# Shaping a nanobody to an ArsR family regulator

One glutamate sits amid a crowd at this interface. It projects from a helix of the target, an ArsR family transcriptional regulator from Chloroflexota, and in the starting model it meets an arginine, a lysine, a tyrosine and a leucine from a nanobody. All structures and binding effects here come from computation, not laboratory measurement.

Target: METKPLEIEIGLLHERICSALGDPTRILILYMLSEKGMFVNELSEALNIPQSSVSRHLRILRERNLVATERQGTAVLYTLPDKRIIVALDLMREILSSQLRQEAKITSAIHNQNSSEKKE

Starting nanobody: EVQLVESGGGLVQAGESLRLSCAASGSTRVLYRMGWYRQPPGKQREGVAAIYLGIVITYAESVKGRFAISKANAKNTVYLQMNSLRPEDTAVYYCKVLKGLDEYWGQGTQVTVSS

Backbone model:
Amino acid sequence: METKPLEIEIGLLHERICSALGDPTRILILYMLSEKGMFVNELSEALNIPQSSVSRHLRILRERNLVATERQGTAVLYTLPDKRIIVALDLMREILSSQLRQEAKITSAIHNQNSSEKKE
Amino acid sequence: EVQLVESGGGLVQAGESLRLSCAASGSTRVLYRMGWYRQPPGKQREGVAAIYLGIVITYAESVKGRFAISKANAKNTVYLQMNSLRPEDTAVYYCKVLKGLDEYWGQGTQVTVSS
Repeated sequence: METKPLEIEIGLLHERICSALGDPTRILILYMLSEKGMFVNELSEALNIPQSSVSRHLRILRERNLVATERQGTAVLYTLPDKRIIVALDLMREILSSQLRQEAKITSAIHNQNSSEKKE
Repeated sequence: EVQLVESGGGLVQAGESLRLSCAASGSTRVLYRMGWYRQPPGKQREGVAAIYLGIVITYAESVKGRFAISKANAKNTVYLQMNSLRPEDTAVYYCKVLKGLDEYWGQGTQVTVSS
């Protein structure tokens, strides 16, 4: 059969967006760029990692169109062209928060049962 | 909806210190940026300091080494310790937080540094 456009789309989603988000530093960079554009040296200072490492992460993000560049003389300003990535990340964080709350409720229920001084 | 309560402003002499606080309440679970802006008399509002995701801190060049931002995780409260204050630090200081595409601002607190 038959073209499988959804399989192609899911593959592109994984390759371009999901794989880029599989690194904590790249997630932090995206959040930092959400308010204003930044230069490599500013990101390096704020993240306390070498400029070469920041540049590598930015290249990965740019190749996937998750960040954009603007010429500023000899320097390059990195910007967030589509802020919907922040909304998506926030939704994922809310999912995690809900899971942690549910785990805390289960842990508390077990603790209350164990500390209700059950005697045989 | 996020609500912000600022405190700690006042009148001080040059060289003295102040500590500002900003408590966030409401739907605060996924706030990703909390920070401070200031508006000097007759000038545009400018950024002072911010914390992203409770981890990454940025400062304006004019306050580096003198101001320190910190966050009390349990209270969703951010602090700005302002040391070695100068008359040019005189401004209304505003707390700002970011959630998704939304931004929320406090009412502002006046800081006046006399020479």

Numbering runs sequentially along each chain, without an antibody scheme. The glutamate is the target's E35. Each trial edits the current lead, the best design so far, and is compared with it.

## CDR1, CDR2 and the surface around M32

What does V56A do in the nanobody's CDR2?

Prediction: It is expected to enhance affinity. Valine touches the target's L28, M32 and A46, while alanine trades L28 for L47. Nearby, the nanobody's I55 picks up L28 and its Y52 gains a hydrogen bond to E35, so the smaller residue may let the loop settle differently. A56 is kept.

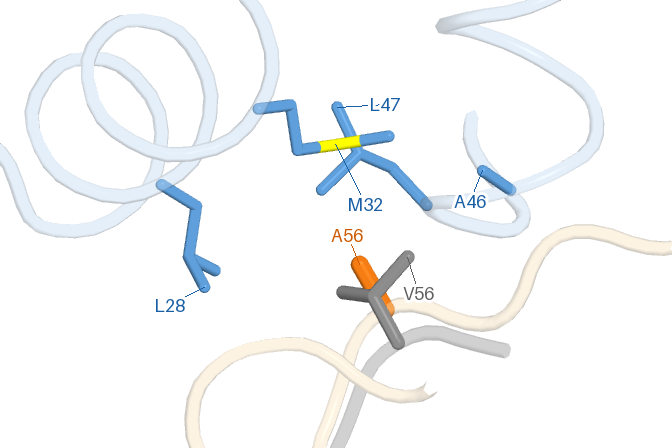
V56A beside target L28, M32, A46 and L47, with the old side chain gray, the new one orange and target residues blue. These views use one predicted model apiece and draw its polar contacts as dashes; only those that persist from model to model count as bonds in the text.

What happens when Y32W and R33Y in CDR1 join Y52F in CDR2?

Prediction: The trio binds better in the model and is carried forward. W32 stays against the target's Y31 and I86 but loses tyrosine's hydrogen bond to S34. Y33 rests on E35 without arginine's salt bridge. F52 gives up a hydrogen bond to E35 and lies against M32, E35 and M38. Broad ring contacts may outweigh the lost polar bonds, though no single edit can take the credit.

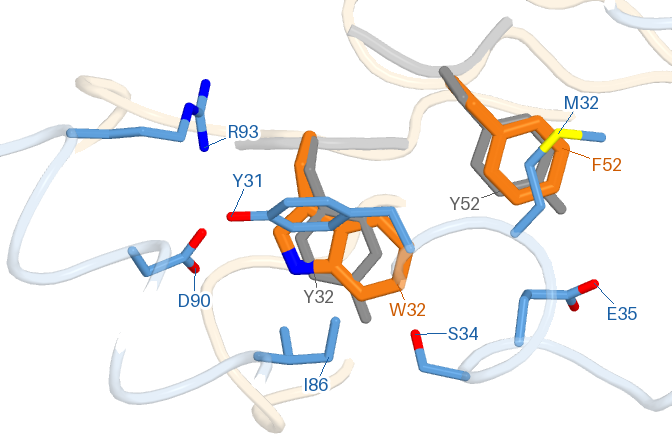
Y32W and Y52F among target Y31, M32, S34, E35, I86, D90 and R93.

## The flanks of the site

How does L101W fare in CDR3?

Prediction: It is expected to reduce affinity sharply and is dropped. Leucine nestles against the target's K83, I86 and V87, whereas the tryptophan variant cannot be placed reliably. The rigid double ring may fit this patch poorly.

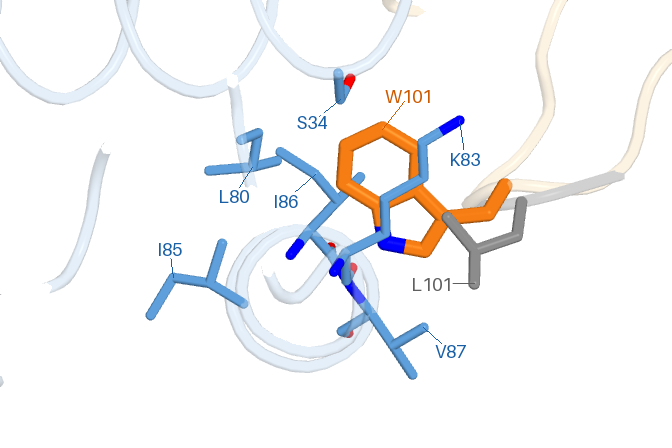
L101W overlaid on the earlier pose, near target K83, I86 and V87.

What about T58Y in CDR2?

Prediction: This variant is predicted to bind far worse, so threonine stays. T58 only grazes the target's M32, M38 and A46. With tyrosine the nanobody shifts, and the ring lands on the target's L100 and R101, suggesting that the original arrangement accommodates it badly.

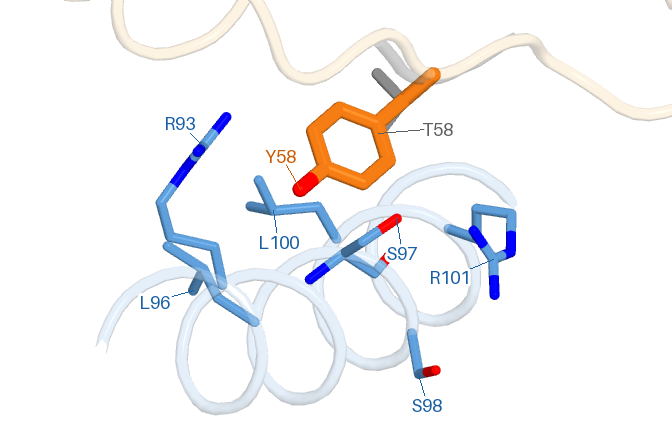
T58Y near target S97, L100 and R101, with the old binder overlaid on the new pose.

## Around E35 and D90

What follows from F52W in CDR2?

Prediction: A large loss of affinity is expected, and F52 remains. Tryptophan retains phenylalanine's contacts with the target's M32, E35 and M38 and adds Y31. Those contacts do not explain the loss, although the larger ring may strain the fit.

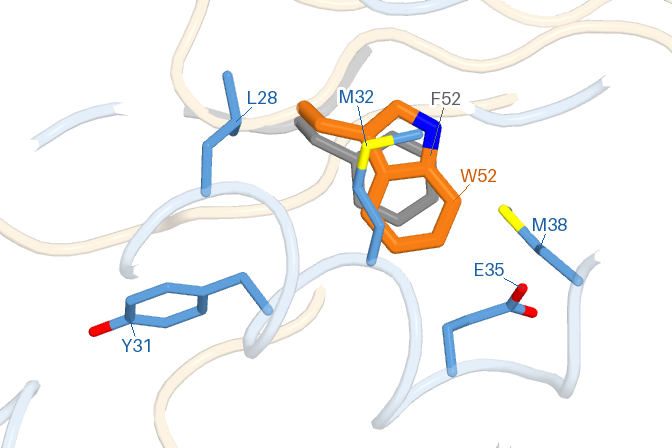
F52W with target L28, Y31, M32, E35 and M38.

How does the design respond to L98S in CDR3?

Prediction: The edit is expected to enhance affinity and joins the current lead. Leucine presses against the target's E35, which serine hardly reaches. Removing a greasy group from beside the carboxylate may leave that charge better exposed to water or polar partners.

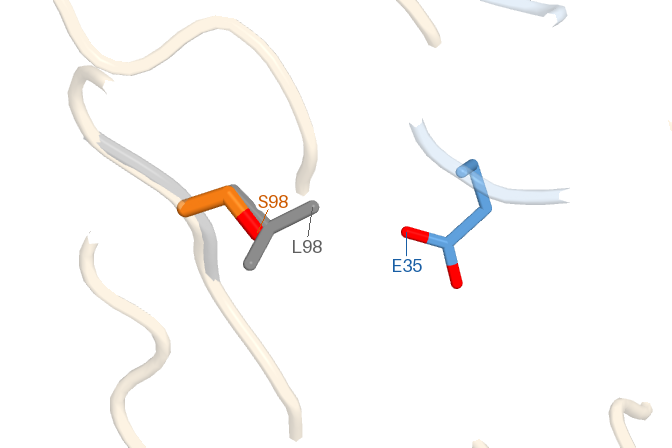
L98S next to target E35.

What does G100L change in CDR3?

Prediction: Expected affinity is about the same, and glycine stays for now. Both residues hydrogen-bond to the target's D90 through their backbone. Leucine adds side-chain contact with V87 and D90, to no apparent benefit.

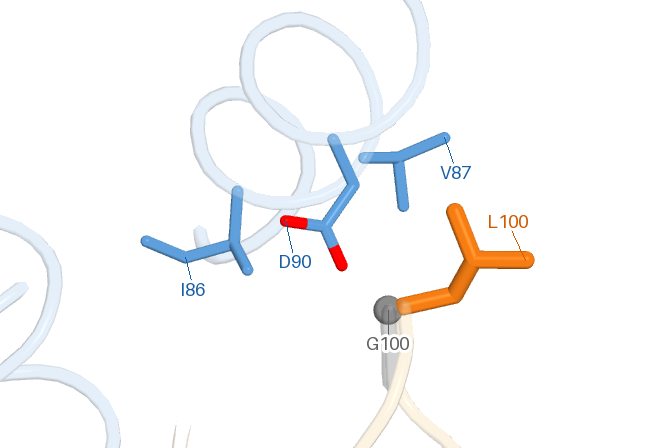
G100L near target I86, V87 and D90.

Where does Y33I in CDR1 take the design?

Prediction: It is predicted to bind worse, so Y33 is retained. Both side chains touch the target's E35, leaving the cause unclear. A flat ring with a polar tip may be a better neighbour for glutamate than a branched hydrocarbon.

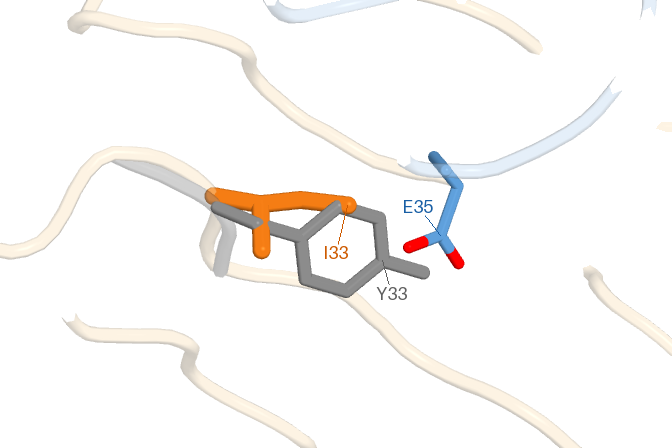
Y33I beside target E35.

And G100Y in CDR3?

Prediction: This edit is expected to enhance affinity, and it is adopted. Tyrosine preserves the backbone hydrogen bond to the target's D90, lies across V87, D90, L91 and E94, and hydrogen-bonds to E94. The nanobody's V30 also regains contact with D90. The ring covers more of the helix than leucine does, which plausibly explains the difference.

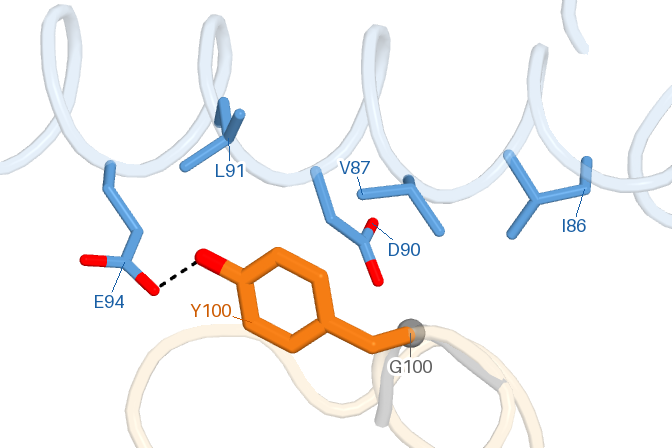
G100Y with target I86, V87, D90, L91 and E94.

## The patches at L28, A46 and V87

What is the effect of A56P in CDR2?

Prediction: Affinity is expected to fall steeply, and the edit is discarded. Alanine sits against the target's M32 and A46, while the proline variant has no dependable modelled position. Proline restricts the backbone and may distort the loop where the nanobody's I57 hydrogen-bonds to A46.

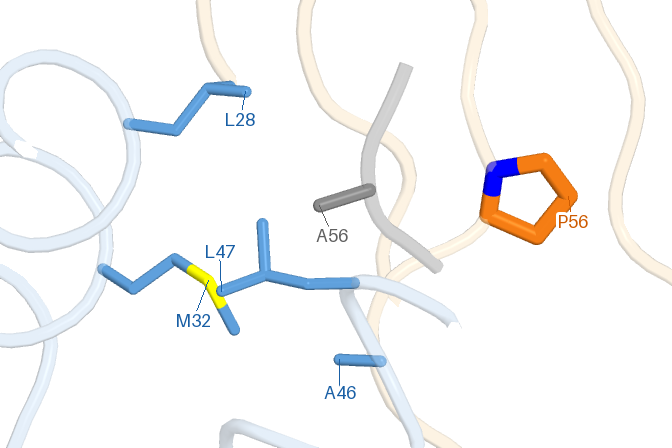
A56P overlaid on the earlier pose, near target L28, M32, A46 and L47.

How does L53R play out in CDR2?

Prediction: The variant is predicted to bind much worse, so leucine stays. L53 contacts the target's L28, Y31 and R93, but with arginine the complex becomes uncertain. A positive charge is probably ill suited to a largely nonpolar spot bordered by another arginine.

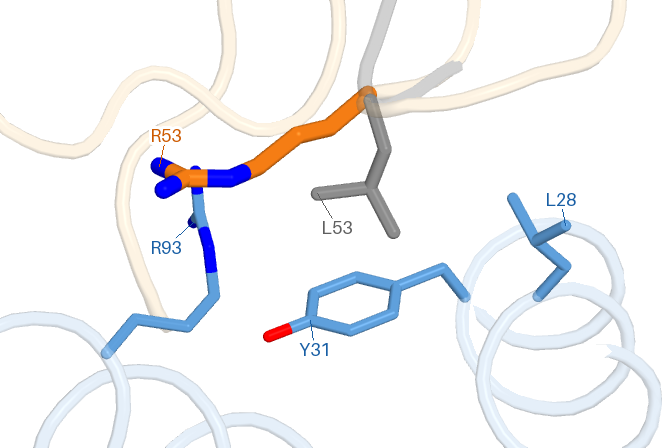
L53R overlaid on the earlier pose, near target L28, Y31 and R93.

What does L101W do now that CDR3 carries S98 and Y100?

Prediction: Again it is expected to reduce affinity greatly, and again it is dropped. This time tryptophan can be placed, touching the target's K83 and V87 but losing leucine's contact with I86. Both trials suggest that leucine's shape suits the patch better.

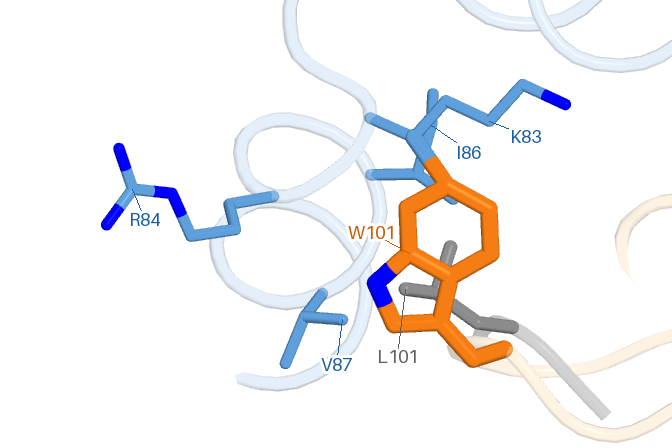
L101W with target K83, R84, I86 and V87.

What comes of I57K in CDR2?

Prediction: Little change in affinity is expected, and I57 is kept. Either residue makes the same backbone-to-backbone hydrogen bond with the target's A46, which likely explains why the side chain matters so little.

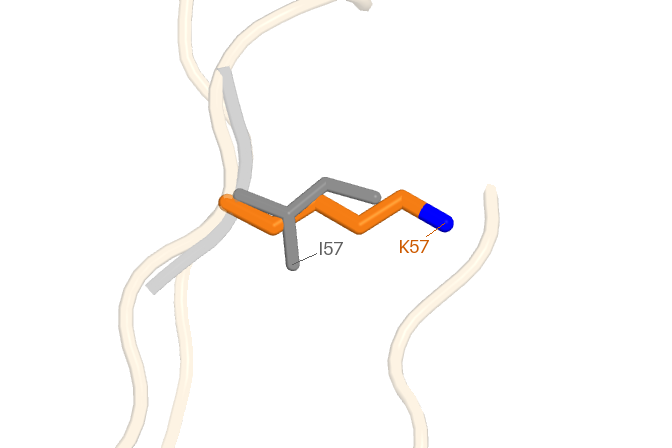
I57K, with no target residue close enough to be drawn.

## The surfaces at E94 and M32

How does Y100F compare in CDR3?

Prediction: It is predicted to bind about equally well, and tyrosine remains. Phenylalanine loses the hydrogen bond to the target's E94, and the nanobody's V30 slips off D90. Yet the ring covers the same four residues and the backbone bond survives, so the hydroxyl appears dispensable.

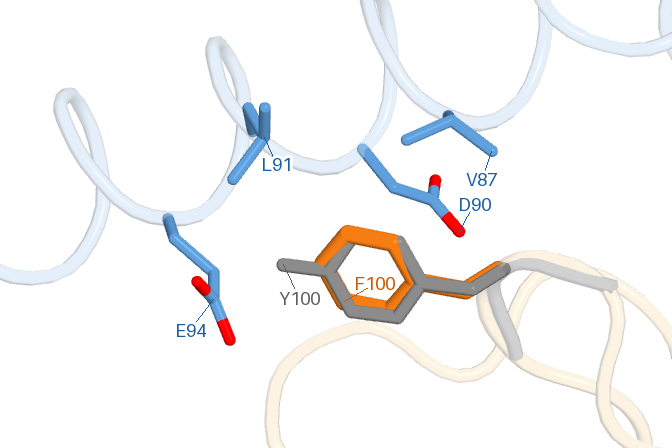
Y100F with target V87, D90, L91 and E94.

And Y100E at the same position?

Prediction: This edit is expected to reduce affinity severely and is set aside. Glutamate loses all of tyrosine's contacts and merely brushes the target's R93. Losing the ring is unlikely to be the whole story, since glycine is tolerated here. Repulsion from the target's D90 and E94 probably contributes.

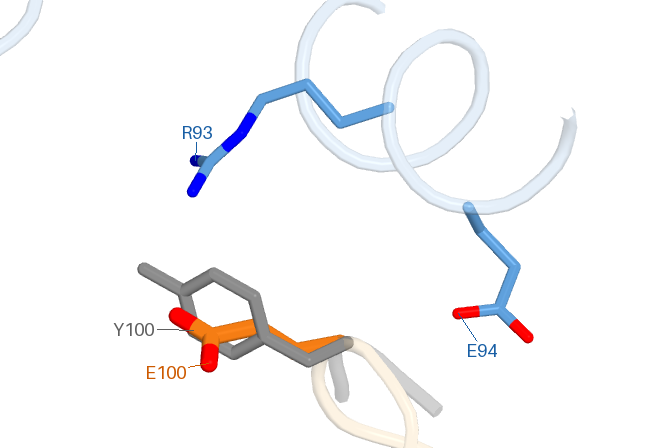
Y100E near target R93 and E94, with the old binder overlaid on the new pose.

What does F52L do in CDR2?

Prediction: Far worse binding is predicted, so phenylalanine stays. In the current lead its ring spans the target's Y31, M32 and E35, whereas leucine reaches only M32. Together with F52W, this suggests a place sized for a single aromatic ring.

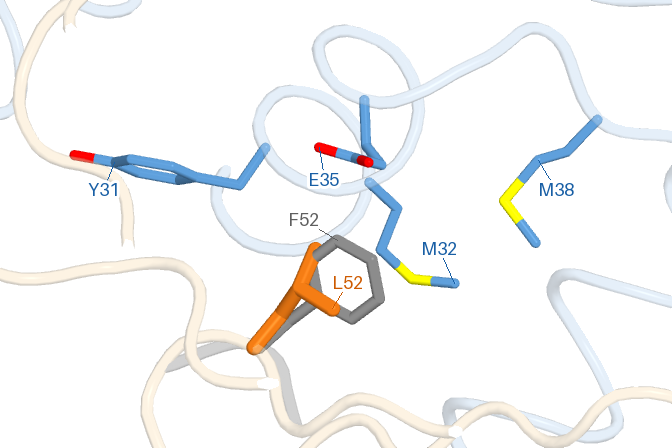
F52L with target Y31, M32, E35 and M38.

## What the target wants

The best design carries Y32W, R33Y, Y52F, V56A, L98S and G100Y. It is predicted to bind far better than the starting nanobody, and its interface is modelled with confidence.

Final nanobody: EVQLVESGGGLVQAGESLRLSCAASGSTRVLWYMGWYRQPPGKQREGVAAIFLGIAITYAESVKGRFAISKANAKNTVYLQMNSLRPEDTAVYYCKVSKYLDEYWGQGTQVTVSS

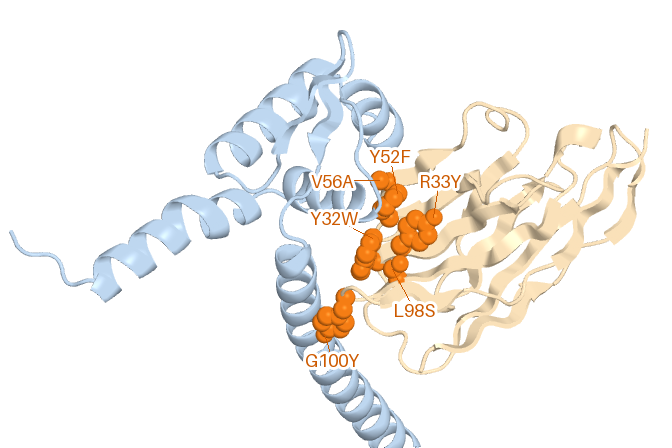
The final complex, with the target pale blue, the binder pale orange and side chains that differ from the start as orange spheres.

The predictions favor aromatic rings laid across the target's helices. On the nanobody, that means phenylalanine at 52 over the target's Y31, M32 and E35, tyrosine at 33 beside E35, and tyrosine or phenylalanine at 100 along V87 to E94. W32 covers the target's Y31 and I86, though it is never tested alone. Between the rings, the models favor leucine at 53 and 101, alanine at 56 and serine at 98.

Polar anchors persist too, although their importance is untested. The nanobody's Y37 and K96 hold the target's E35, and its K64 pairs with E45. The nanobody's backbone hydrogen-bonds to R93 from positions 30 and 31, to A46 from 57 and to D90 from 100.

The predictions argue against tryptophan at 52 or 101, leucine at 52, isoleucine at 33, tyrosine at 58 and proline at 56. They also discourage placing a charge beside its like, as with arginine at 53 or glutamate at 100.